Biochemist: The target is a bacterial enamine/imine deaminase: MTSNEPPFNWGVPWEDAYGFDQAQQVGDTVYISGQLPHDDKGLVGEGDLGKQLESTFEHLDGVLEHFGATRRQVVQTTVILVDLRENFDAAAAAHRAYFAGRRPTSTTFGVVDLAIPGQLVEISAVVRLDLPR

The starting nanobody, numbered sequentially along its chain, is: EVQLVESGGGVVQPGGSLRLSCAASGFTFSDYDLYWYRQAAGIERELIASIKTDGSTNYVDSVKGRFTISRDNSENTMYLQMNSLRAEDTGLYYCAAFNLKKFGSSDFFYWGQGTLVTVSS

Predicted structure:
């Protein structure tokens, strides 16, 4: 069974340029691309991981809301960090707080750079809509 | 200072035509792929047409055959010719510029402020 729901996009040029959607529903599963701490002017919270985490989770919430999903239905996250050793504890604390109601599986790893200059974090997720809200 | 400034919006009857312009300054226009997006009230912003640096174009199905995107690199201007306008074409139209080769820099993409198109009888 496949959903007729159109894929979800923020409406930014890199969706077209890289040929991807922000999220797609296939049956009861929603696949969510890595969410970025951005707005129409670019990066949110340059030099401030806390602000970047807040923005990234706000985008994740926006995708969840589009599909009528809640944080409790997220089954997997991938957390990608620049400067992993410096930033791990803050990212882990934010992740724990965001998923306080039900814990997803998660992978965290470090990278040299992310897509936007100064970007420190990116989080992707997988959702199961057949789980309790 | 980088600017993308849309113009040419207005009120038009169904079946009418408008030509939008997007005038650019402050960056090397010919190096950027260019885009038109539109946003109707209560709806997410949607891509409607694109024109790459090599001149190749792409359109979403809802505007194919009615809208034509073009660019004039000598004038640093992109255009959208909109024919056979329908009520559902009403919205705020934004231009955007994107350069993949600027990955990792603040020059990666730019947005305009938008120009309003209203199609009403």

Structural biologist: Every structure and effect on binding here is a computed prediction about the interface, not a measurement.

Biochemist: In the first trial the binder gets Tyr35Asp/Phe103Pro. Does predicted binding go down?

Structural biologist: Yes, it goes down, so the starting design remains our reference. The replacements remove aromatic rings from CDR1 and CDR3, but neither design can be placed reliably on the target, so contacts cannot explain the decline.

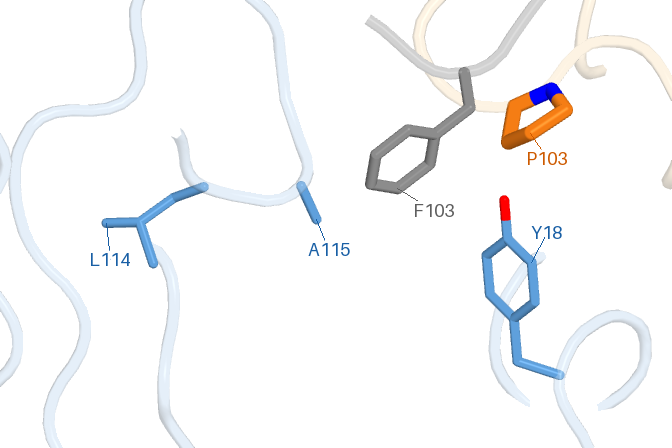
Phe103Pro is shown near target Tyr18, Leu114 and Ala115, with the old side chain gray, the new one orange and target residues blue. In every panel, a dashed line is a polar contact in that particular model; the text follows the consensus of the predictions, so the two can differ.

Biochemist: If we introduce Leu100Arg, should we expect the binder to improve?

Structural biologist: No, expect no meaningful change. This CDR3 position trades a hydrophobic side chain for a positive one, and the binding mode is uncertain with either. The reference keeps leucine.

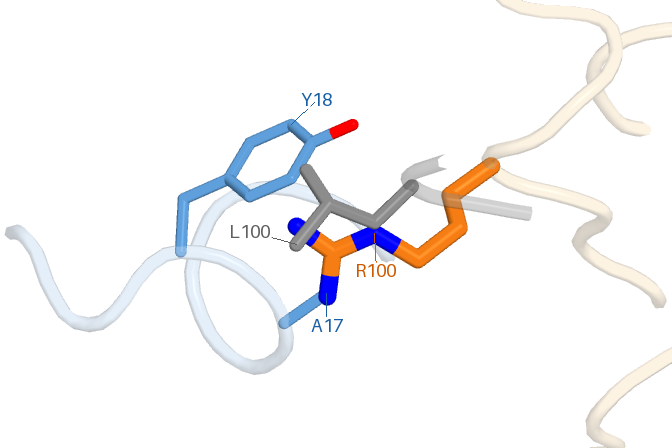
Leu100Arg is shown beside target Ala17 and Tyr18.

Biochemist: Does Asn58Arg/Phe109Pro show enhanced predicted affinity over the reference?

Structural biologist: Yes, greatly enhanced, and it becomes the reference. The binder now has a well-defined position on the target. Its Arg58, in CDR2, forms a salt bridge with target Asp16, which neutral asparagine could not do. Its Pro109, in CDR3, rests against target Pro13 and Trp14, nonpolar rings that suit proline. Either replacement or both may account for the gain.

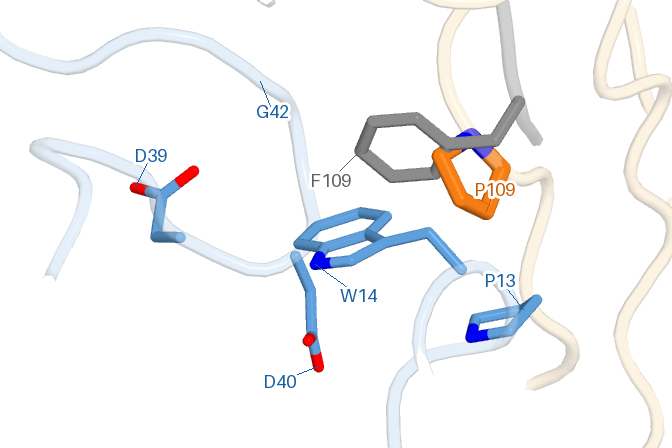
Phe109Pro is shown with target Pro13, Trp14, Asp39, Asp40 and Gly42.

Biochemist: After Leu100Pro/Pro109Asn, does modelled binding drop?

Structural biologist: No, it stays level, and the reference stands. Binder Leu100 touches target Ala17, whereas Pro100 meets target Tyr18 and hydrogen-bonds to it through the backbone. Binder Asn109 keeps target Pro13 but loses Trp14. Elsewhere, binder Phe98 gains target Tyr18, while binder Phe108 loses target Asp40, Lys41 and Ile116. The gains and losses may cancel.

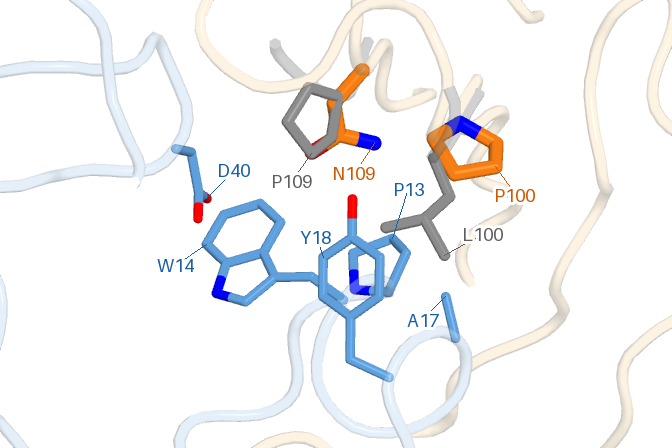
Leu100Pro/Pro109Asn is shown with target Pro13, Trp14, Ala17 and Tyr18.

Biochemist: Should we expect an improvement from Tyr35Arg?

Structural biologist: No, expect a large decline. Binder Tyr35 lies against target Pro13 and Asp16, and with arginine the complex has no reliable arrangement. A positive charge near an aspartate looks attractive, but it apparently cannot stand in for the flat ring.

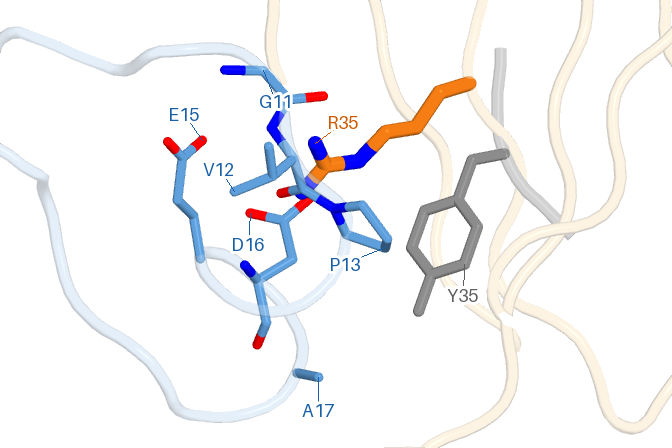
Tyr35Arg is shown near target Pro13, Glu15, Asp16 and Ala17.

Biochemist: Is the computed affinity of Thr53Ile/Pro109Arg enhanced over the reference?

Structural biologist: No, sharply diminished, and the binder's placement becomes uncertain. Its Thr53, in CDR2, has no consistent target partner, while its Pro109 sits against target Pro13 and Trp14. A long, charged side chain on that nonpolar patch is the likelier culprit, though this trial does not separate the replacements.

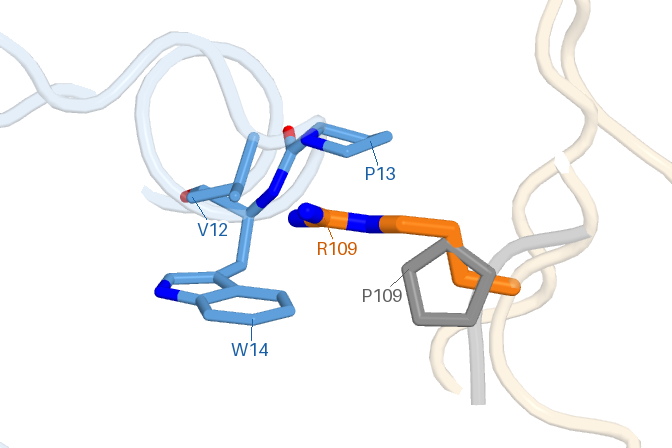
Pro109Arg is laid onto the earlier design's pose, beside target Val12, Pro13 and Trp14.

Biochemist: Does predicted binding go down with Leu100Phe?

Structural biologist: Yes, it goes down, so leucine stays. The ring keeps leucine's contact with target Ala17 and also reaches Tyr18. The contacts don't explain the loss, and they show that touching more of the target need not help.

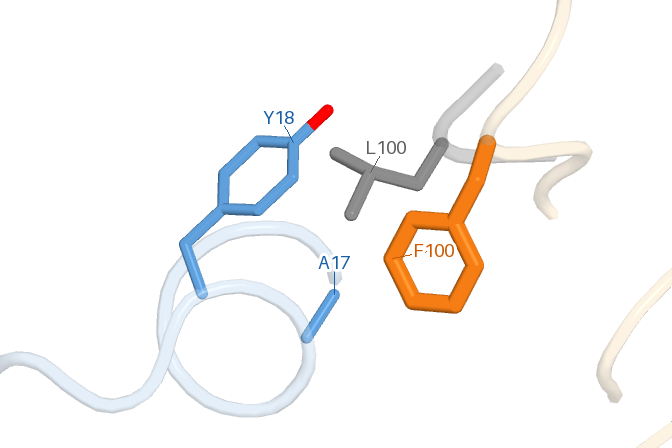
Leu100Phe is shown beside target Ala17 and Tyr18.

Biochemist: If we introduce Gly104Pro, should the binder improve?

Structural biologist: Yes, improvement is expected, and this becomes the reference. Binder Gly104, in CDR3, only grazes target Ala115 and Pro117. Proline settles against both and against target Ile116. Its ring supplies nonpolar surface for this hydrophobic loop, and its restricted backbone may also steady CDR3.

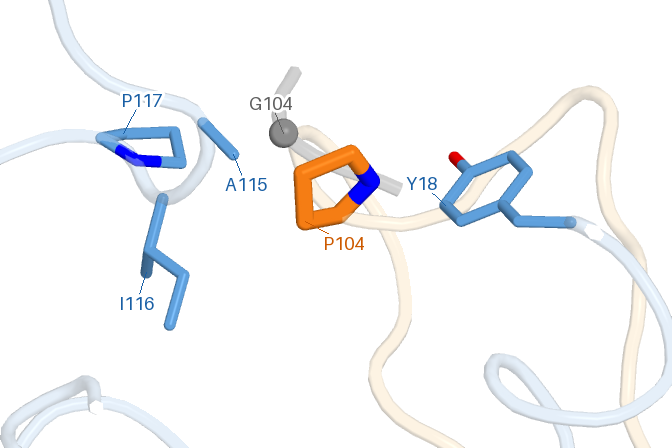
Gly104Pro is shown with target Tyr18, Ala115, Ile116 and Pro117.

Biochemist: Does Pro109Gln have higher predicted affinity than the reference?

Structural biologist: No, much lower. Proline's fit against target Pro13 and Trp14 gives way to a complex with no dependable geometry. This lone replacement suggests that the compact ring or its backbone constraint matters. Asparagine is tolerated here alongside Leu100Pro, though, so the need may depend on side-chain length or the rest of the loop.

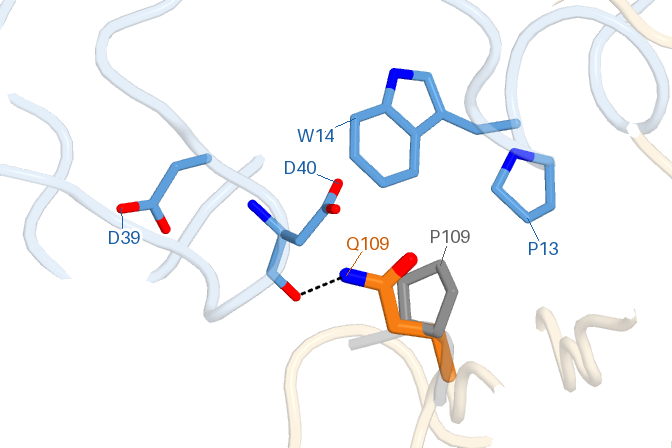
Pro109Gln is shown with target Pro13, Trp14, Asp39 and Asp40.

Biochemist: After Tyr35Gly, does modelled binding fall?

Structural biologist: Yes, steeply, and the binder again has no clear placement. Glycine leaves no side chain to cover target Pro13 and Asp16. Together with the declines for arginine and for the pair containing aspartate, this suggests that tyrosine's broad ring supports the interface.

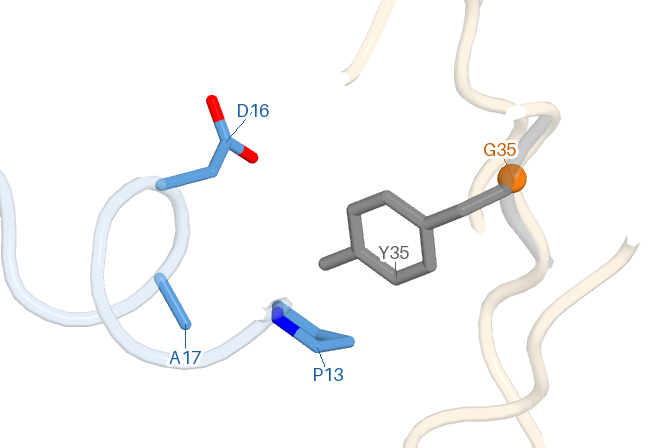
Tyr35Gly is laid onto the earlier design's pose, near target Pro13, Asp16 and Ala17.

Biochemist: Should we expect Phe108Trp to improve the binder?

Structural biologist: Yes, expect an improvement, and the reference takes it on. Binder Phe108, in CDR3, contacts target Trp14, Asp40, Lys41, Gly42 and Ile116. Tryptophan occupies the same site, reaches target His38 and hydrogen-bonds to the backbone of target Asp39 and Asp40. Its larger ring carries an NH donor that phenylalanine lacks, which probably suits a site combining nonpolar surface with exposed backbone.

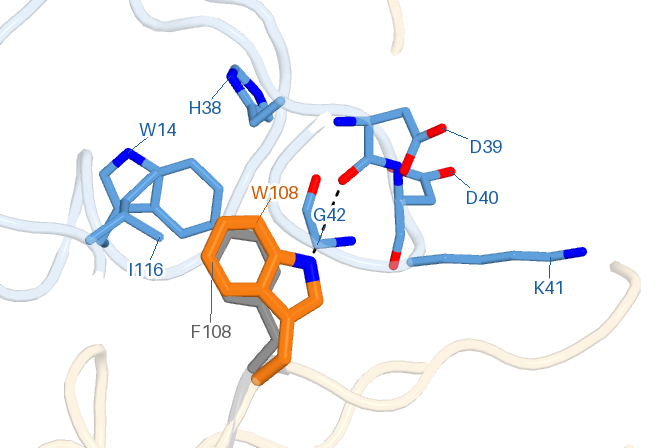
Phe108Trp is shown with target Trp14, His38 through Gly42, and Ile116.

Biochemist: Does Lys102Leu show enhanced computed affinity over the reference?

Structural biologist: No, comparable, so lysine stays. Although this position is in CDR3, neither side chain makes lasting contact with the target, which is probably why losing the charge matters little.

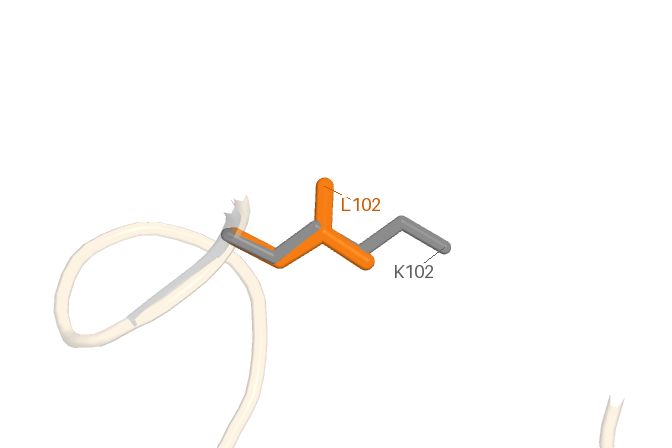
Lys102Leu is shown with no target residue close enough to draw.

Biochemist: Does predicted binding weaken with Leu34Met?

Structural biologist: No, it stays level, and the reference is unchanged. Neither hydrophobic side chain at this CDR1 position engages the target consistently. The binder's neighbouring Tyr35 gains a hydrogen bond to target Asp16, without evident benefit.

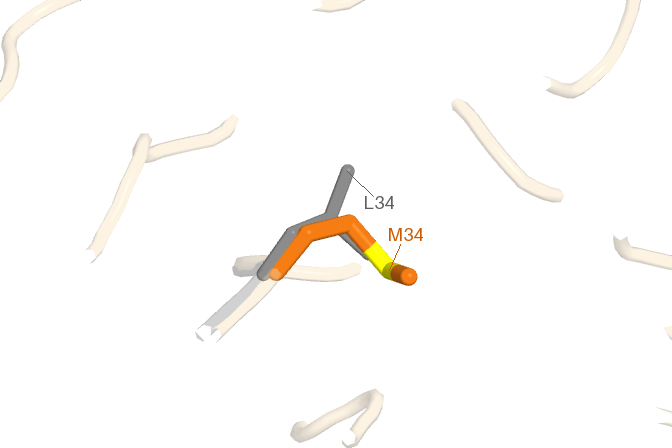
Leu34Met is shown with no target residue near enough to include.

Biochemist: If we introduce Leu100Gln/Phe103Arg, should we expect an improvement?

Structural biologist: No, expect a large decline. In the current reference, binder Leu100 contacts target Ala17 and Tyr18, and glutamine keeps only Ala17. Binder Phe103 lies against target Trp14 and Tyr18, whereas arginine just brushes Tyr18. Binder Phe98 gains target Tyr18, but binder Pro104 loses target Ala115 and Ile116. Polar side chains seem to cover this aromatic surface poorly, though neither replacement can be blamed alone.

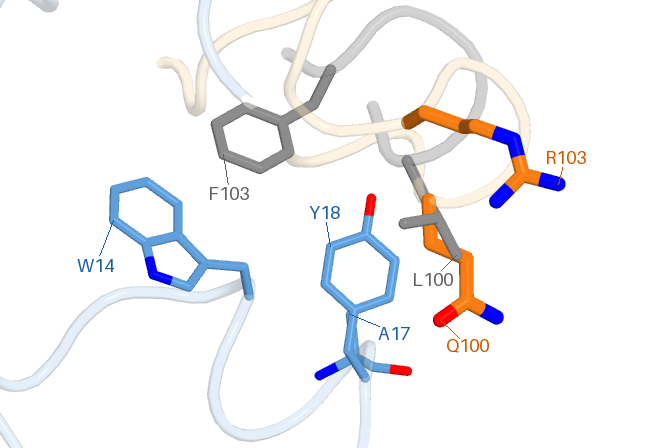
Leu100Gln/Phe103Arg is shown with target Trp14, Ala17 and Tyr18.

Biochemist: Is modelled affinity enhanced by Trp108Leu?

Structural biologist: No, greatly diminished. Of tryptophan's target partners, leucine keeps only Gly42, and the backbone hydrogen bonds disappear. The binder's framework residue Trp111 also loses target Val12. With tryptophan ahead of phenylalanine and far ahead of leucine, the site appears to favor a large aromatic ring over hydrophobicity alone.

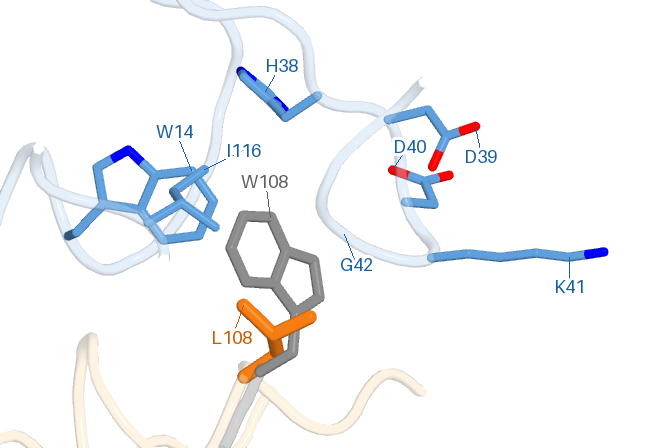
Trp108Leu is shown with target Trp14, His38 through Gly42, and Ile116.

Biochemist: After Phe103Tyr/Ser105Ile, does predicted binding go down?

Structural biologist: Yes, it goes down. Binder Ser105 only skims target Pro117, while isoleucine contacts target Trp14, Tyr18, Ala115 and Ile116. Binder Tyr103, however, gives up phenylalanine's hold on target Trp14 and Tyr18, as though Ile105 takes its place.

The changes spread. Binder Ser50 gains a hydrogen bond to target Asp16, and binder Phe98 reaches target Tyr18. Binder Trp108 leans on target Asp40 but loses its hydrogen bond to Asp39. Binder Pro104 and Trp111 lose target Ile116 and Val12, respectively. The pair seems to disturb more than it adds, and the reference stands.

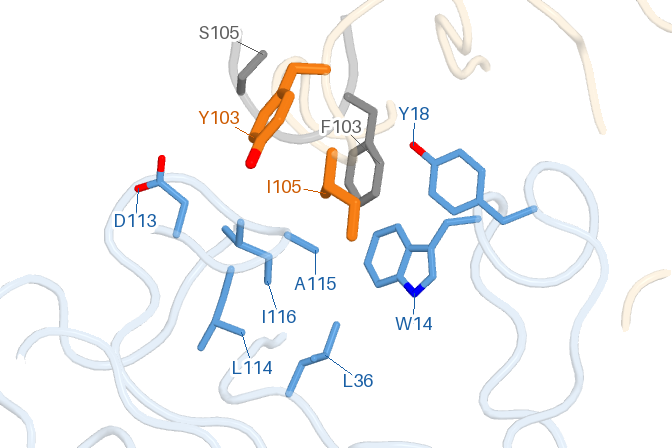
Phe103Tyr/Ser105Ile is shown with the old binder laid onto the new pose, near target Trp14, Tyr18, Ala115 and Ile116.

Biochemist: Should we expect the binder to improve with Phe98His?

Structural biologist: No, expect a steep decline. Binder Phe98, in CDR3, spans target Pro13, Trp14 and Ala17, while histidine retains only Pro13. Binder Tyr35, Phe103 and Pro104 also lose target Asp16, Trp14 and Ile116, respectively. The smaller, more polar ring probably fits this nonpolar surface less well and unsettles the surrounding packing.

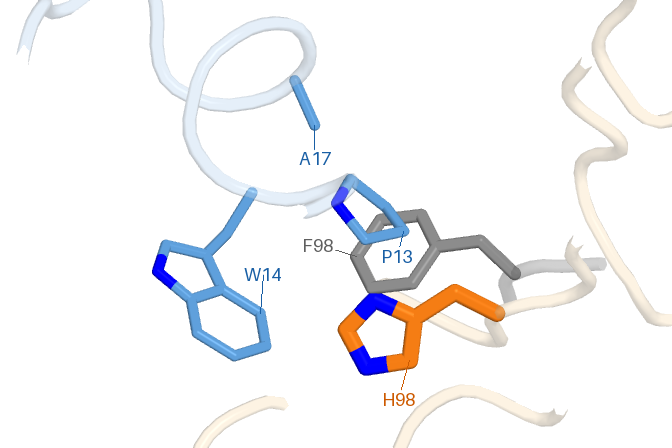
Phe98His is shown with target Pro13, Trp14 and Ala17.

Biochemist: Which design comes out best overall?

Structural biologist: The one carrying Asn58Arg/Gly104Pro/Phe108Trp/Phe109Pro. It has a confidently modelled interface and is predicted to bind far better than the start.

Its sequence is: EVQLVESGGGVVQPGGSLRLSCAASGFTFSDYDLYWYRQAAGIERELIASIKTDGSTRYVDSVKGRFTISRDNSENTMYLQMNSLRAEDTGLYYCAAFNLKKFPSSDWPYWGQGTLVTVSS

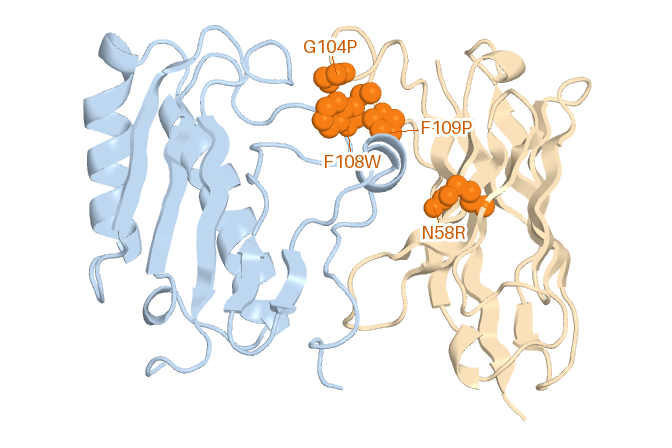
The whole final complex is shown with the target pale blue, the binder pale orange and the side chains that differ from the start as orange spheres.

Biochemist: So what does this target want from a binder?

Structural biologist: The predictions favor aromatic and nonpolar cover for the target's helical patch of Pro13, Trp14, Ala17 and Tyr18, supplied by binder Tyr35, Phe98, Leu100, Phe103 and Pro109. They favor proline at binder position 104, against target Ala115 and Ile116, and tryptophan at binder position 108, offering both bulk and hydrogen bonding to the target loop from His38 to Gly42. Binder Arg58 gives target Asp16 a positive partner, though its own contribution is not isolated.

The binder's framework also takes part, untested by replacement. Its Tyr37, Glu44, Arg45 and Trp111 line the target stretch from Phe8 to Pro13, its Arg45 forms a salt bridge with target Asp40, and its Leu47 meets target Asp16.

On the binder, the predictions argue against removing the ring at 35, or putting histidine at 98, phenylalanine at 100, leucine at 108 or a long polar side chain at 109. Every pair that replaces its Phe103 also fares worse, so they favor keeping that ring against target Trp14 and Tyr18.